# Sequence changes in a strand-and-helix binder for a possible bacterial reductase

## The two chains and the site

The target is a possible reductase from bacteria, and the sequence shown may be only one domain of it.

Target sequence: MEMGQTTQIIDLVEEELPLYTPKIQAQQGIPDKVKELAQTLLNTDGMIFVAPEYNGGIPPTLNNAIAWLSVSGDDWRRCFNGKPAMVATYSGGGGQYVLLAMRSQLSYIGMNVVGRQIITNASKPFSIDSAKEVVKQLINLC

The starting binder is a minibinder of 64 residues.

Starting binder sequence: MLSEEEKEKLIEMLVELIEEVFEESYENGKERARDVIFTFAGEEFIEKLRKKLKFAKEEVRKRR

The predicted pose of the binder on its target:
Amino acid sequence: MEMGQTTQIIDLVEEELPLYTPKIQAQQGIPDKVKELAQTLLNTDGMIFVAPEYNGGIPPTLNNAIAWLSVSGDDWRRCFNGKPAMVATYSGGGGQYVLLAMRSQLSYIGMNVVGRQIITNASKPFSIDSAKEVVKQLINLC
Amino acid sequence: MLSEEEKEKLIEMLVELIEEVFEESYENGKERARDVIFTFAGEEFIEKLRKKLKFAKEEVRKRR
Repeated sequence: MEMGQTTQIIDLVEEELPLYTPKIQAQQGIPDKVKELAQTLLNTDGMIFVAPEYNGGIPPTLNNAIAWLSVSGDDWRRCFNGKPAMVATYSGGGGQYVLLAMRSQLSYIGMNVVGRQIITNASKPFSIDSAKEVVKQLINLC
Repeated sequence: MLSEEEKEKLIEMLVELIEEVFEESYENGKERARDVIFTFAGEEFIEKLRKKLKFAKEEVRKRR
């Protein structure tokens, strides 16, 4: 936890989590990085998921992180259940598919996903005013 | 519970962080990891924010 920071940024590419498989879990157990990530999420009041679109879906890094987190304790939803979330994308394509996929998966694991979202792409530049409204909805759920 | 002022500052900070992630990708023309989770902590986070506000007010006062 960093002094002076009001948020934490978890860059899933930089985390370099090993690929989740039941075989790797059985042979190596739960990586320390996953345990640390789980503890961070458990202490969080809300989350913003930002991801590009990978072939119409969620990036492998995010799917992999959720898989590890779901086996990191007794309750597969323990890091997520009941917590508010919002989704955002910056994508080379339209981004609508990844946003829908994220909403679906986050709702399935028990998160309260904000109804609005941030979509940025080549034809739709980032809107500060729109982003403020979405983030405000997230914070109001906390 | 956050005050309305504290909420507004948190909103602005989070929007700036999202914008920075997006702008960095545009400016460099490079493939960047955008697979991030922004989190914010509960009471511990609020306490850190309040300390920052106290320091900022004290610095302004010293400049009188």

All structures and outcomes below are computed predictions; none has been measured in an experiment.

The site combines a sheet edge with an apolar surface. Strand 1 of the binder (Val36 to Phe40) forms backbone hydrogen bonds with two stretches of the target, one around Gln8 and Ile10, the other from Asp45 to Val50. Helix 1 of the binder lies across target residues Ile48, Ile118, Phe126, Val135 and Ile139. The loop between them passes target Tyr90, Pro52 and Leu12, and the start of binder helix 2 lies near target Thr6. Each variant below is compared with the working design, meaning the best design so far.

## Helix 1, the loop and the strand

Once E12R and L17D are made together, the binder is predicted to grip the target about as tightly as the working design does. Both residues sit on helix 1. Glu12 is merely near target Lys132, and Arg12 finds no steady partner. Leu17 rests against target Thr7, while Asp17 only comes close to it. The limited part both residues play at the interface may be why little changes. The working design stays as it was.

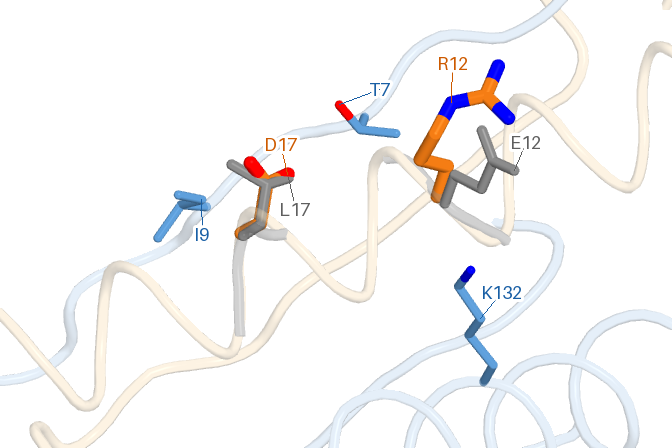
Close-up of E12R and L17D, with the old side chains in gray, the new ones in orange and target residues Thr7, Ile9 and Lys132 in blue. In every panel, a dashed line is a polar contact in that particular model; some don't hold up in repeat predictions, and the text doesn't count them.

Entry: variant. Changes: Y26E, T39I and A41N. Predicted verdict: stabilizing for binding. At the end of helix 1, Tyr26 lies against target Tyr90; Glu26 still does, and adds a hydrogen bond to it. On strand 1, residue 39 keeps its backbone pairing with target Gln8, and Ile39 touches Gln8 and Ile10 as well as Thr44. In the loop, Asn41 gains backbone pairing with Thr6, and its side chain bonds to the backbone of Asn43. Ile39 plausibly helps by adding apolar surface beside Ile10, but the three changes are not separated. All three are carried forward.

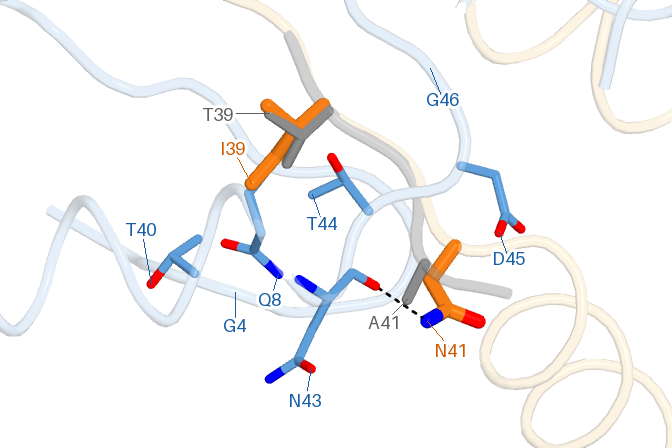
Close-up of T39I and A41N beside target residues Gly4, Gln8, Thr40, Asn43, Thr44, Asp45 and Gly46.

The affinity of the variant with E31S and A33D is estimated to be close to that of the working design. Both changes are in the loop. Glu31 pairs through its backbone with target Gly92, and Ala33 pairs with and touches Tyr90. Ser31 rests on Tyr90 instead, while Asp33 is left merely near Val13. The hydrogen bond from binder Glu26 to Tyr90 also disappears. The contacts do not explain why these losses cost so little. Neither change is kept.

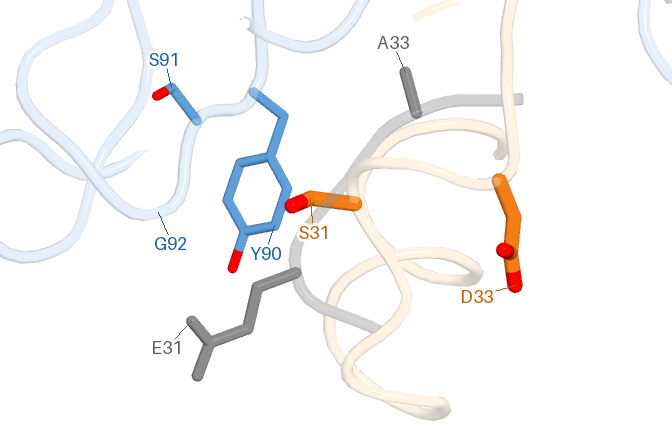
Close-up of E31S and A33D, with the old binder laid onto the new pose, near target residues Tyr90, Ser91 and Gly92.

## The middle of strand 1 and the helix above it

The F38I variant is flagged as probably tighter than the working design. Phe38, on strand 1, touches target Ile9, Ile48 and Val50 and pairs through its backbone with Ile48. Ile38 keeps the pairing but touches only Ile48. Elsewhere, binder Lys7 gains a hydrogen bond to Asn140, Leu14 reaches Ile139 and Leu17 reaches Ile9, while Phe40 loses Ile139. A smaller side chain that is still apolar may suit this position better than a bulky ring. F38I joins the working design.

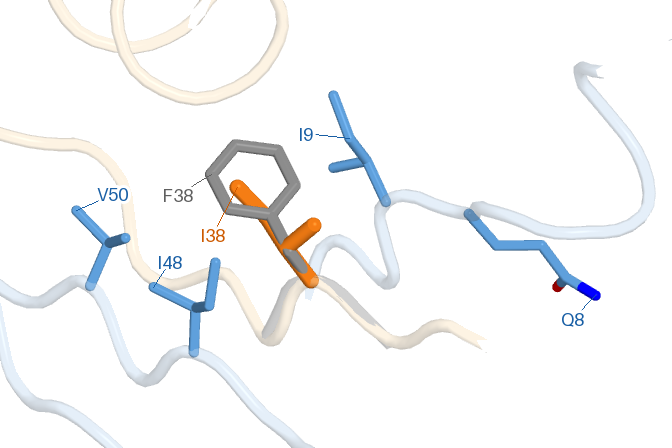
Close-up of F38I with target residues Gln8, Ile9, Ile48 and Val50.

What E26A produces, where the target is concerned, is unaltered binding, by prediction. Glu26 lies against target Tyr90 near the end of helix 1, and Ala26 still does. The negative charge therefore seems unnecessary here. The working design keeps Glu26.

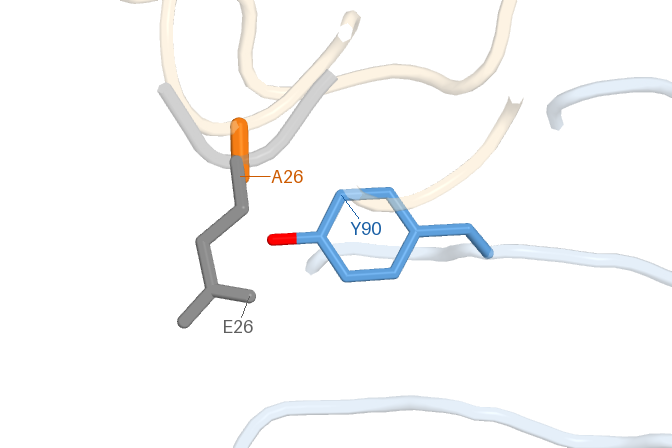
Close-up of E26A beside target residue Tyr90.

Introduced into the working design, I38S produces a predicted loss in binding to the target. The backbone pairing with target Ile48 survives, but the side chain's contact with Ile48 does not. Binder Met13 and Leu17 both gain contact with Thr7, evidently without making up for it. Serine is small and polar, so it probably cannot replace the apolar surface that isoleucine offers. Ile38 stays.

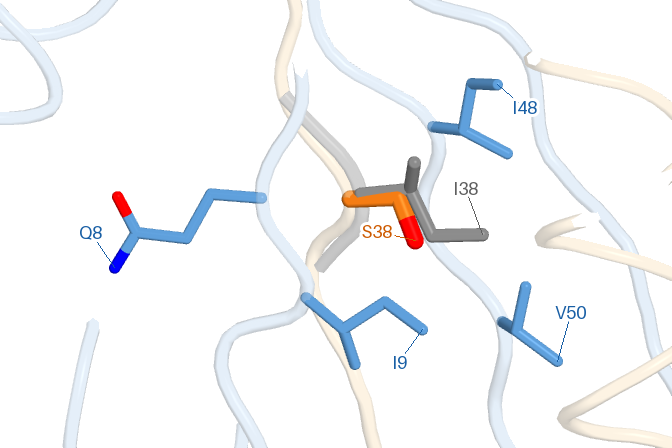
Close-up of I38S with target residues Gln8, Ile9, Ile48 and Val50.

With K7H and I37K both in place, the binder is expected to grip the target more loosely than the working design does. On helix 1, Lys7 touches target Ile139 and hydrogen-bonds to Asn140; His7 is only near them. On strand 1, Lys37 keeps the backbone pairing with Ile10 and the contact with Phe49, but loses Leu12 and Met47. Small gains appear elsewhere: Met13 meets Thr7, Asp35 meets Leu62 and Ile39 meets Met47. A charged side chain is probably a poor match for the apolar surroundings of residue 37, though the K7H change may contribute too. Neither change is adopted.

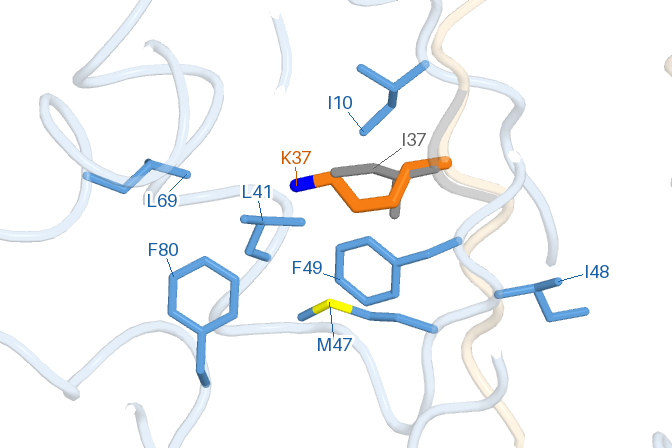
Close-up of I37K with target residues Ile10, Leu41, Met47, Ile48, Phe49, Leu69 and Phe80.

Entry: variant. Changes: L10M, M13Q and I39V. Predicted verdict: neutral for binding. On helix 1, Met10 keeps Leu10's contact with target Ile139, and Gln13 exchanges Met13's contact with Met3 for a hydrogen bond and close contact with Thr7. On strand 1, Val39 keeps every contact Ile39 makes, with Gln8, Ile10 and Thr44. The similar apolar character of the new residues at 10 and 39 may account for the small effect. The working design is unchanged.

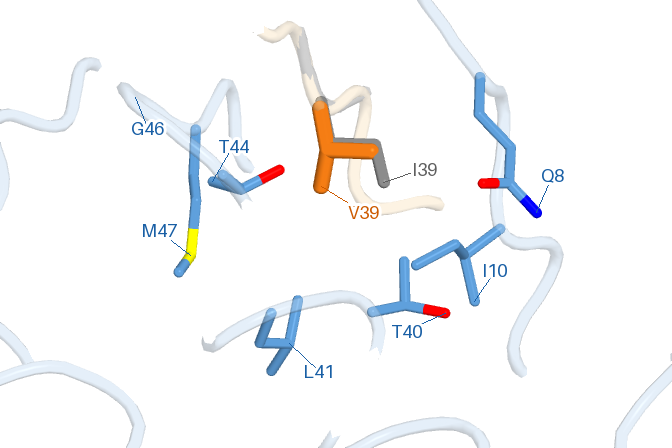
Close-up of I39V with target residues Gln8, Ile10, Thr40, Leu41, Thr44, Gly46 and Met47.

The affinity of the variant with I18K and I38M is estimated to be far lower than that of the working design. Ile18, on helix 1, lies against target Ile48, Ile118 and Phe126, and Ile38 touches and pairs with Ile48. The model cannot place this variant reliably, so there are no new contacts to compare. Putting a positive charge at 18, among apolar target residues, is a likely cause, but Met38 arrives with it and the two are not separated. Both are dropped.

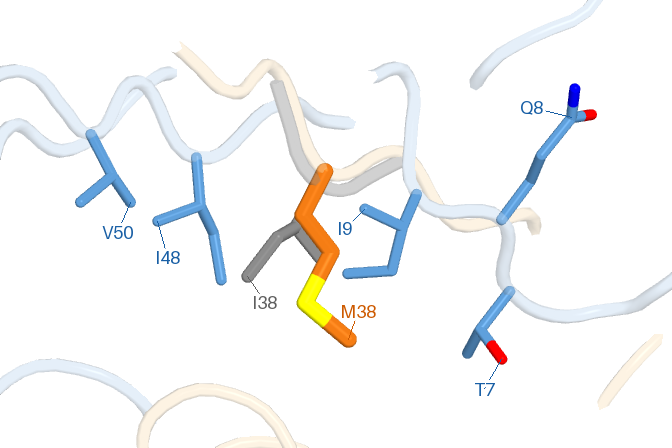
Close-up of I38M with target residues Thr7, Gln8, Ile9, Ile48 and Val50.

## Around Tyr90, Asp11 and the face of helix 1

The variant with F22Y, E26M and R34S is flagged as probably indistinguishable from the working design. Phe22, on helix 1, touches target Val50, Thr89, Tyr90, Ile118, Thr120 and Phe126; Tyr22 keeps Tyr90, Thr120 and Phe126. Met26 loses Glu26's contact with Tyr90. In the loop, Arg34 forms a salt bridge with Asp11, whereas Ser34 hydrogen-bonds to Asp11 and, through its backbone, to Tyr90. Serine's polar side chain may partly stand in for arginine's. None of the three is carried forward.

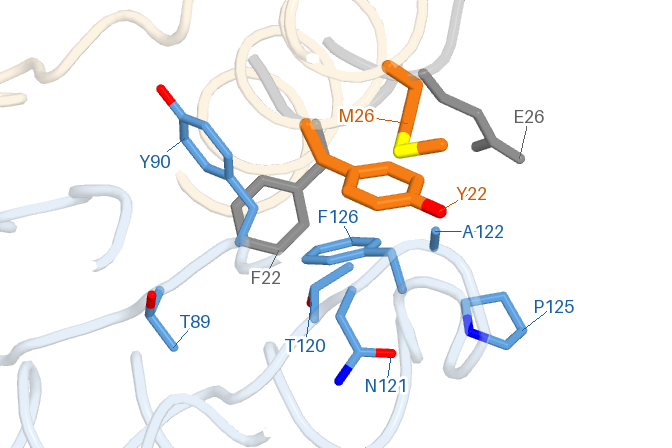
Close-up of F22Y and E26M with target residues Thr89, Tyr90, Thr120, Asn121, Ala122, Pro125 and Phe126.

What L10A and R34A produce together is weaker predicted binding. Leu10 rests on target Ile139, which Ala10 hardly reaches. Ala34 loses the salt bridge with Asp11 and is only near Val50, Ala51 and Pro52. Binder Ile11 also loses Ile139, and Leu14 loses Thr7; Leu17 trades Ile9 for Thr7, and Phe40 gains Ile139. Alanine's small side chain probably covers too little of the apolar surface at position 10, but the pair does not show which change matters. The working design keeps Leu10 and Arg34.

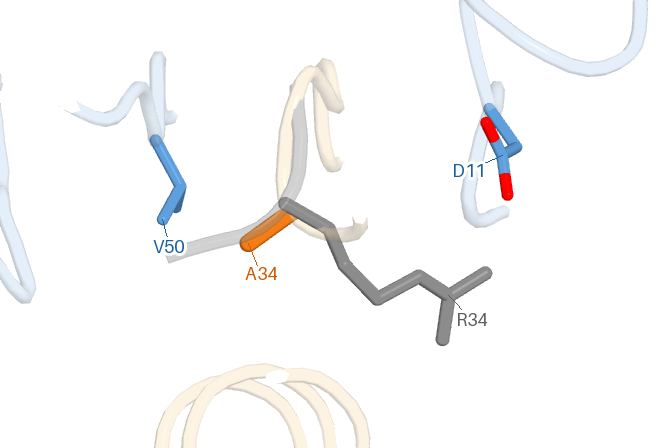
Close-up of R34A with target residues Asp11 and Val50.

Introduced into the working design, F22T produces no net change in predicted binding. Thr22 keeps contact with target Tyr90, Thr120 and Phe126 but gives up Val50, Thr89 and Ile118. Binder Leu14 also loses Ile139, while Leu49 gains Met3. The contacts do not explain how so large a trim goes unpunished. Phe22 remains.

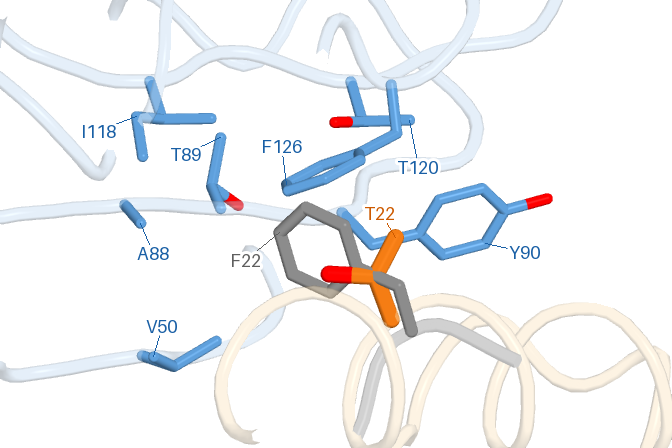
Close-up of F22T with target residues Val50, Ala88, Thr89, Tyr90, Ile118, Thr120 and Phe126.

Once L14F and E19D are made, the binder is predicted to grip the target more loosely than the working design does. Both sit on helix 1, and both keep their partners: Phe14 touches target Thr7, Ile48, Val135 and Ile139 as Leu14 does, and Asp19 still touches Phe126. Elsewhere Leu17 loses Ile9 and Phe40 loses Leu138, while Met13, Val15 and Leu49 each gain a contact. This mixed picture does not account for the loss. Neither change is kept.

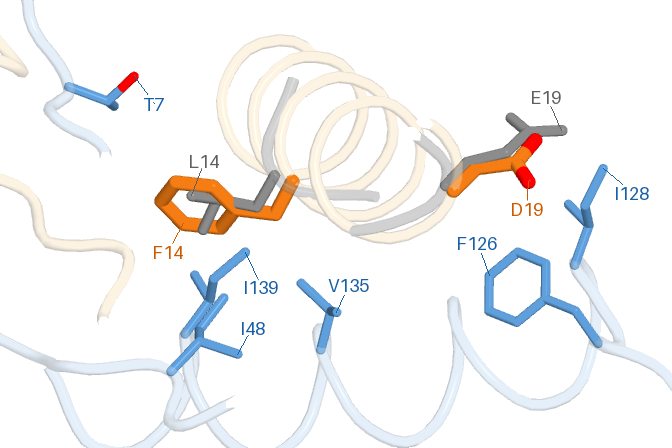
Close-up of L14F and E19D with target residues Thr7, Ile48, Phe126, Ile128, Val135 and Ile139.

## From helix 1 across the loop to helix 2

Entry: variant. Changes: I18L and K30P. Predicted verdict: stabilizing for binding. On helix 1, Leu18 keeps target Ile48 and Phe126 but loses Ile118. In the loop, Lys30 has no steady partner, whereas Pro30 lies against Tyr90 and Gly92. Binder Phe22 also gains Ala88, Asp35 gains Pro52 and Phe40 gains Ile139. Proline's apolar ring plausibly suits the aromatic face of Tyr90, though the benefit cannot be assigned to one change. Both enter the working design.

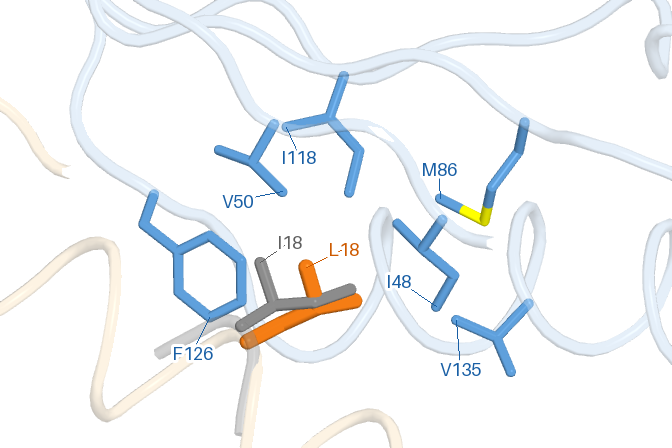
Close-up of I18L with target residues Ile48, Val50, Met86, Ile118, Phe126 and Val135.

The affinity of the variant with M13A and G42I is estimated to be higher than that of the working design. Ala13, on helix 1, gives up Met13's contact with target Met3 and is only near Thr7. At the start of helix 2, residue 42 keeps its backbone hydrogen bond to Asp45, and Ile42 adds contact with Asp45 and Cys142. Leu17 gains Thr7 and Gln8, and Val21 gains Val50; Lys7 loses Ile139, Leu14 loses Ile48 and Phe40 loses its backbone pairing with Gly46. The side chain that glycine lacks may help at 42, but the changes are not tested apart. Both are carried forward.

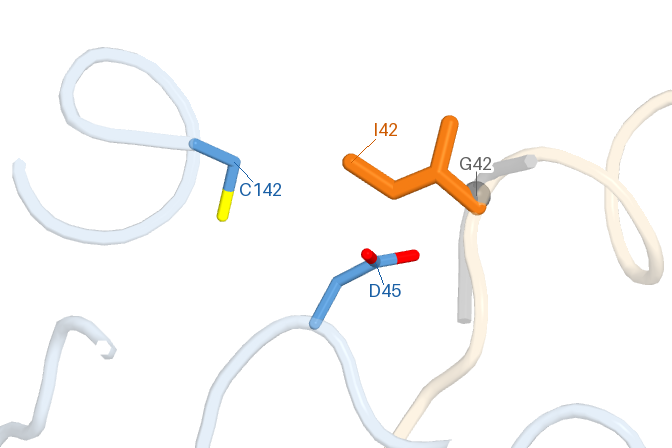
Close-up of G42I with target residues Asp45 and Cys142.

The variant with F22L and R34L is flagged as probably no different from the working design. Leu22 keeps target Val50, Thr89, Tyr90 and Phe126 but loses Ala88, Ile118 and Thr120. Leu34 gives up the salt bridge and sits only near Asp11, Val50, Ala51 and Pro52. Binder Val21 gains Ile9 as Leu18 loses Ile48. Leucine's apolar side chain may preserve enough of the contact at 22. The working design is retained.

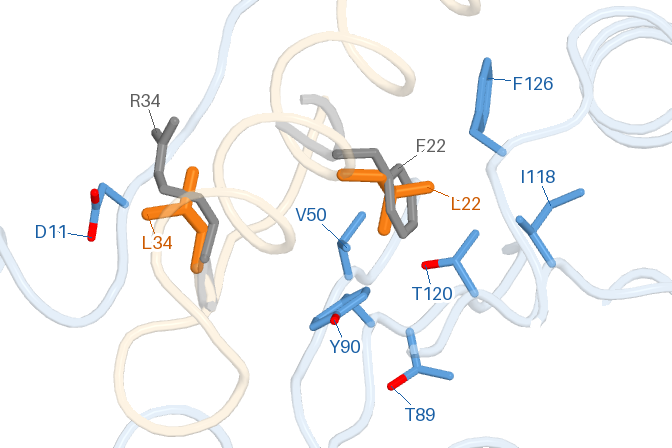
Close-up of F22L and R34L with target residues Asp11, Val50, Thr89, Tyr90, Ile118, Thr120 and Phe126.

What E19F and E44Q produce, by prediction, is unaltered binding. Phe19, on helix 1, touches target Phe126 and Ile128 just as Glu19 does, and Gln44, on helix 2, still touches Thr6. Binder Val21 loses Val50. The preserved local contacts fit the small effect. Neither change is adopted.

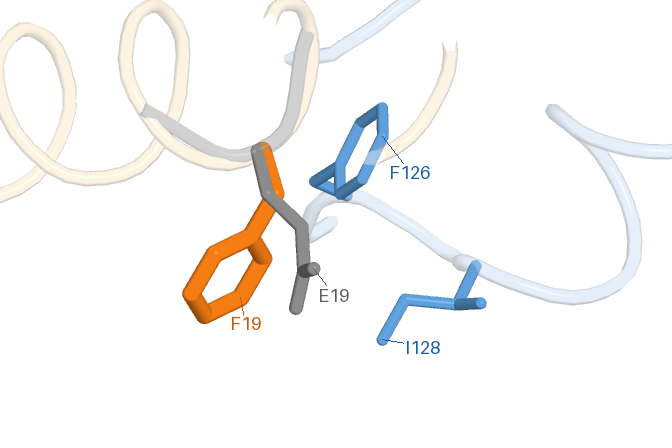
Close-up of E19F with target residues Phe126 and Ile128.

Introduced into the working design, E26P and F40T produce a predicted loss in binding. Glu26 touches target Tyr90 and its side chain bonds to the backbone of Phe126; Pro26 has no steady contact. On strand 1, Phe40 touches Thr7, Asp45, Gly46, Leu138 and Cys142. Thr40 keeps only Thr7 and Gly46, though it adds a hydrogen bond to Thr7 and backbone pairing with Gly46 beside that with Asp45. Threonine is smaller and probably covers the apolar patch less well, but E26P may share the blame. Both are rejected.

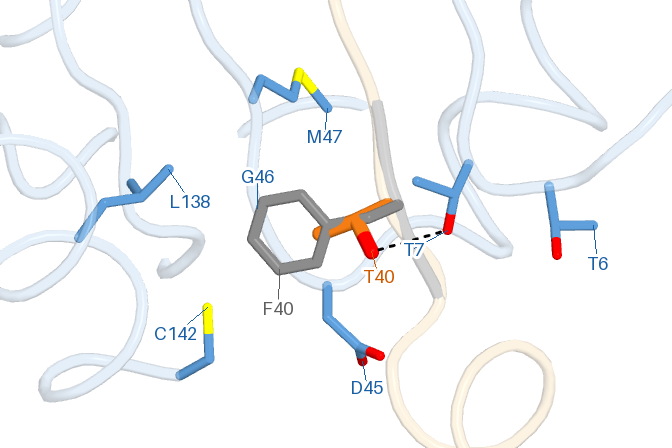
Close-up of F40T with target residues Thr6, Thr7, Asp45, Gly46, Met47, Leu138 and Cys142.

With R34L as its only change, the binder is expected to grip the target about as tightly as the working design does. The salt bridge with target Asp11 goes, and Leu34 is merely near Asp11, Val50, Ala51 and Pro52. Binder Val21 gains Ile9, and the side chain of Asp35 gains a hydrogen bond to the backbone of Leu62. These gains may offset the lost charge pairing. Arg34 stays.

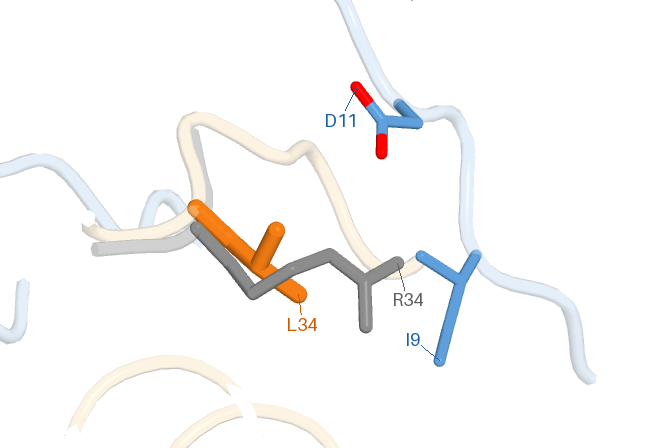
Close-up of R34L with target residues Ile9 and Asp11.

## What this target wants from a binder

The best design overall is the one completed by M13A and G42I. It also carries Y26E, T39I, A41N, F38I, I18L and K30P, and it is predicted to bind far more tightly than the starting binder.

Final binder sequence: MLSEEEKEKLIEALVELLEEVFEESEENGPERARDVIIIFNIEEFIEKLRKKLKFAKEEVRKRR

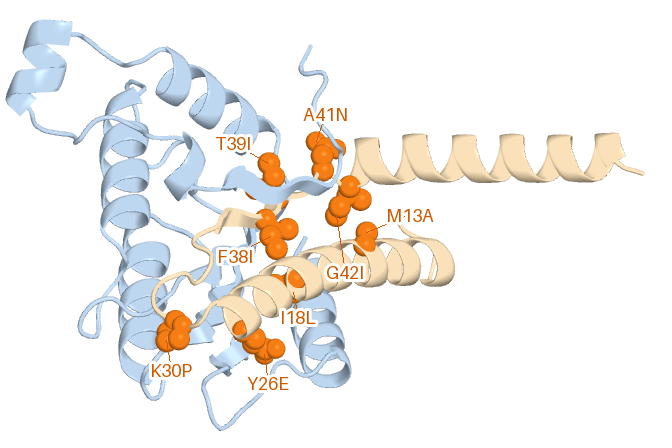
The whole final complex, with the target in pale blue, the binder in pale orange and the side chains that differ from the start as orange spheres.

The predictions favor a binder strand that pairs with both target stretches and carries apolar side chains. Position 38 gives the clearest lesson: isoleucine is preferred to both phenylalanine and serine, each compared singly, so the side chain should be apolar but not too bulky. Isoleucine or valine serves at 39. Keeping isoleucine at 37 and phenylalanine at 40 looks prudent, since lysine and threonine there appear only in weaker variants, each alongside another change.

On helix 1, the predictions favor apolar residues facing Ile48, Phe126 and Ile139. Leucine fits at 18, and lysine there is best avoided, although its one trial also includes Met38. Leucine or methionine serves at 10, while alanine is doubtful. Leucine at 14 is the safer choice over phenylalanine. Position 22 is forgiving: threonine alone matches phenylalanine, and tyrosine and leucine do no harm in combination.

Around the edges, proline at 30 and isoleucine at 42 belong to improved variants, but neither is isolated. Position 26 tolerates alanine, so its charge is optional; proline there is suspect. The salt bridge from Arg34 to Asp11 also appears dispensable, because leucine alone does as well. The predictions thus reward well-sized apolar contact along the strand and helix more consistently than added charge at the rim.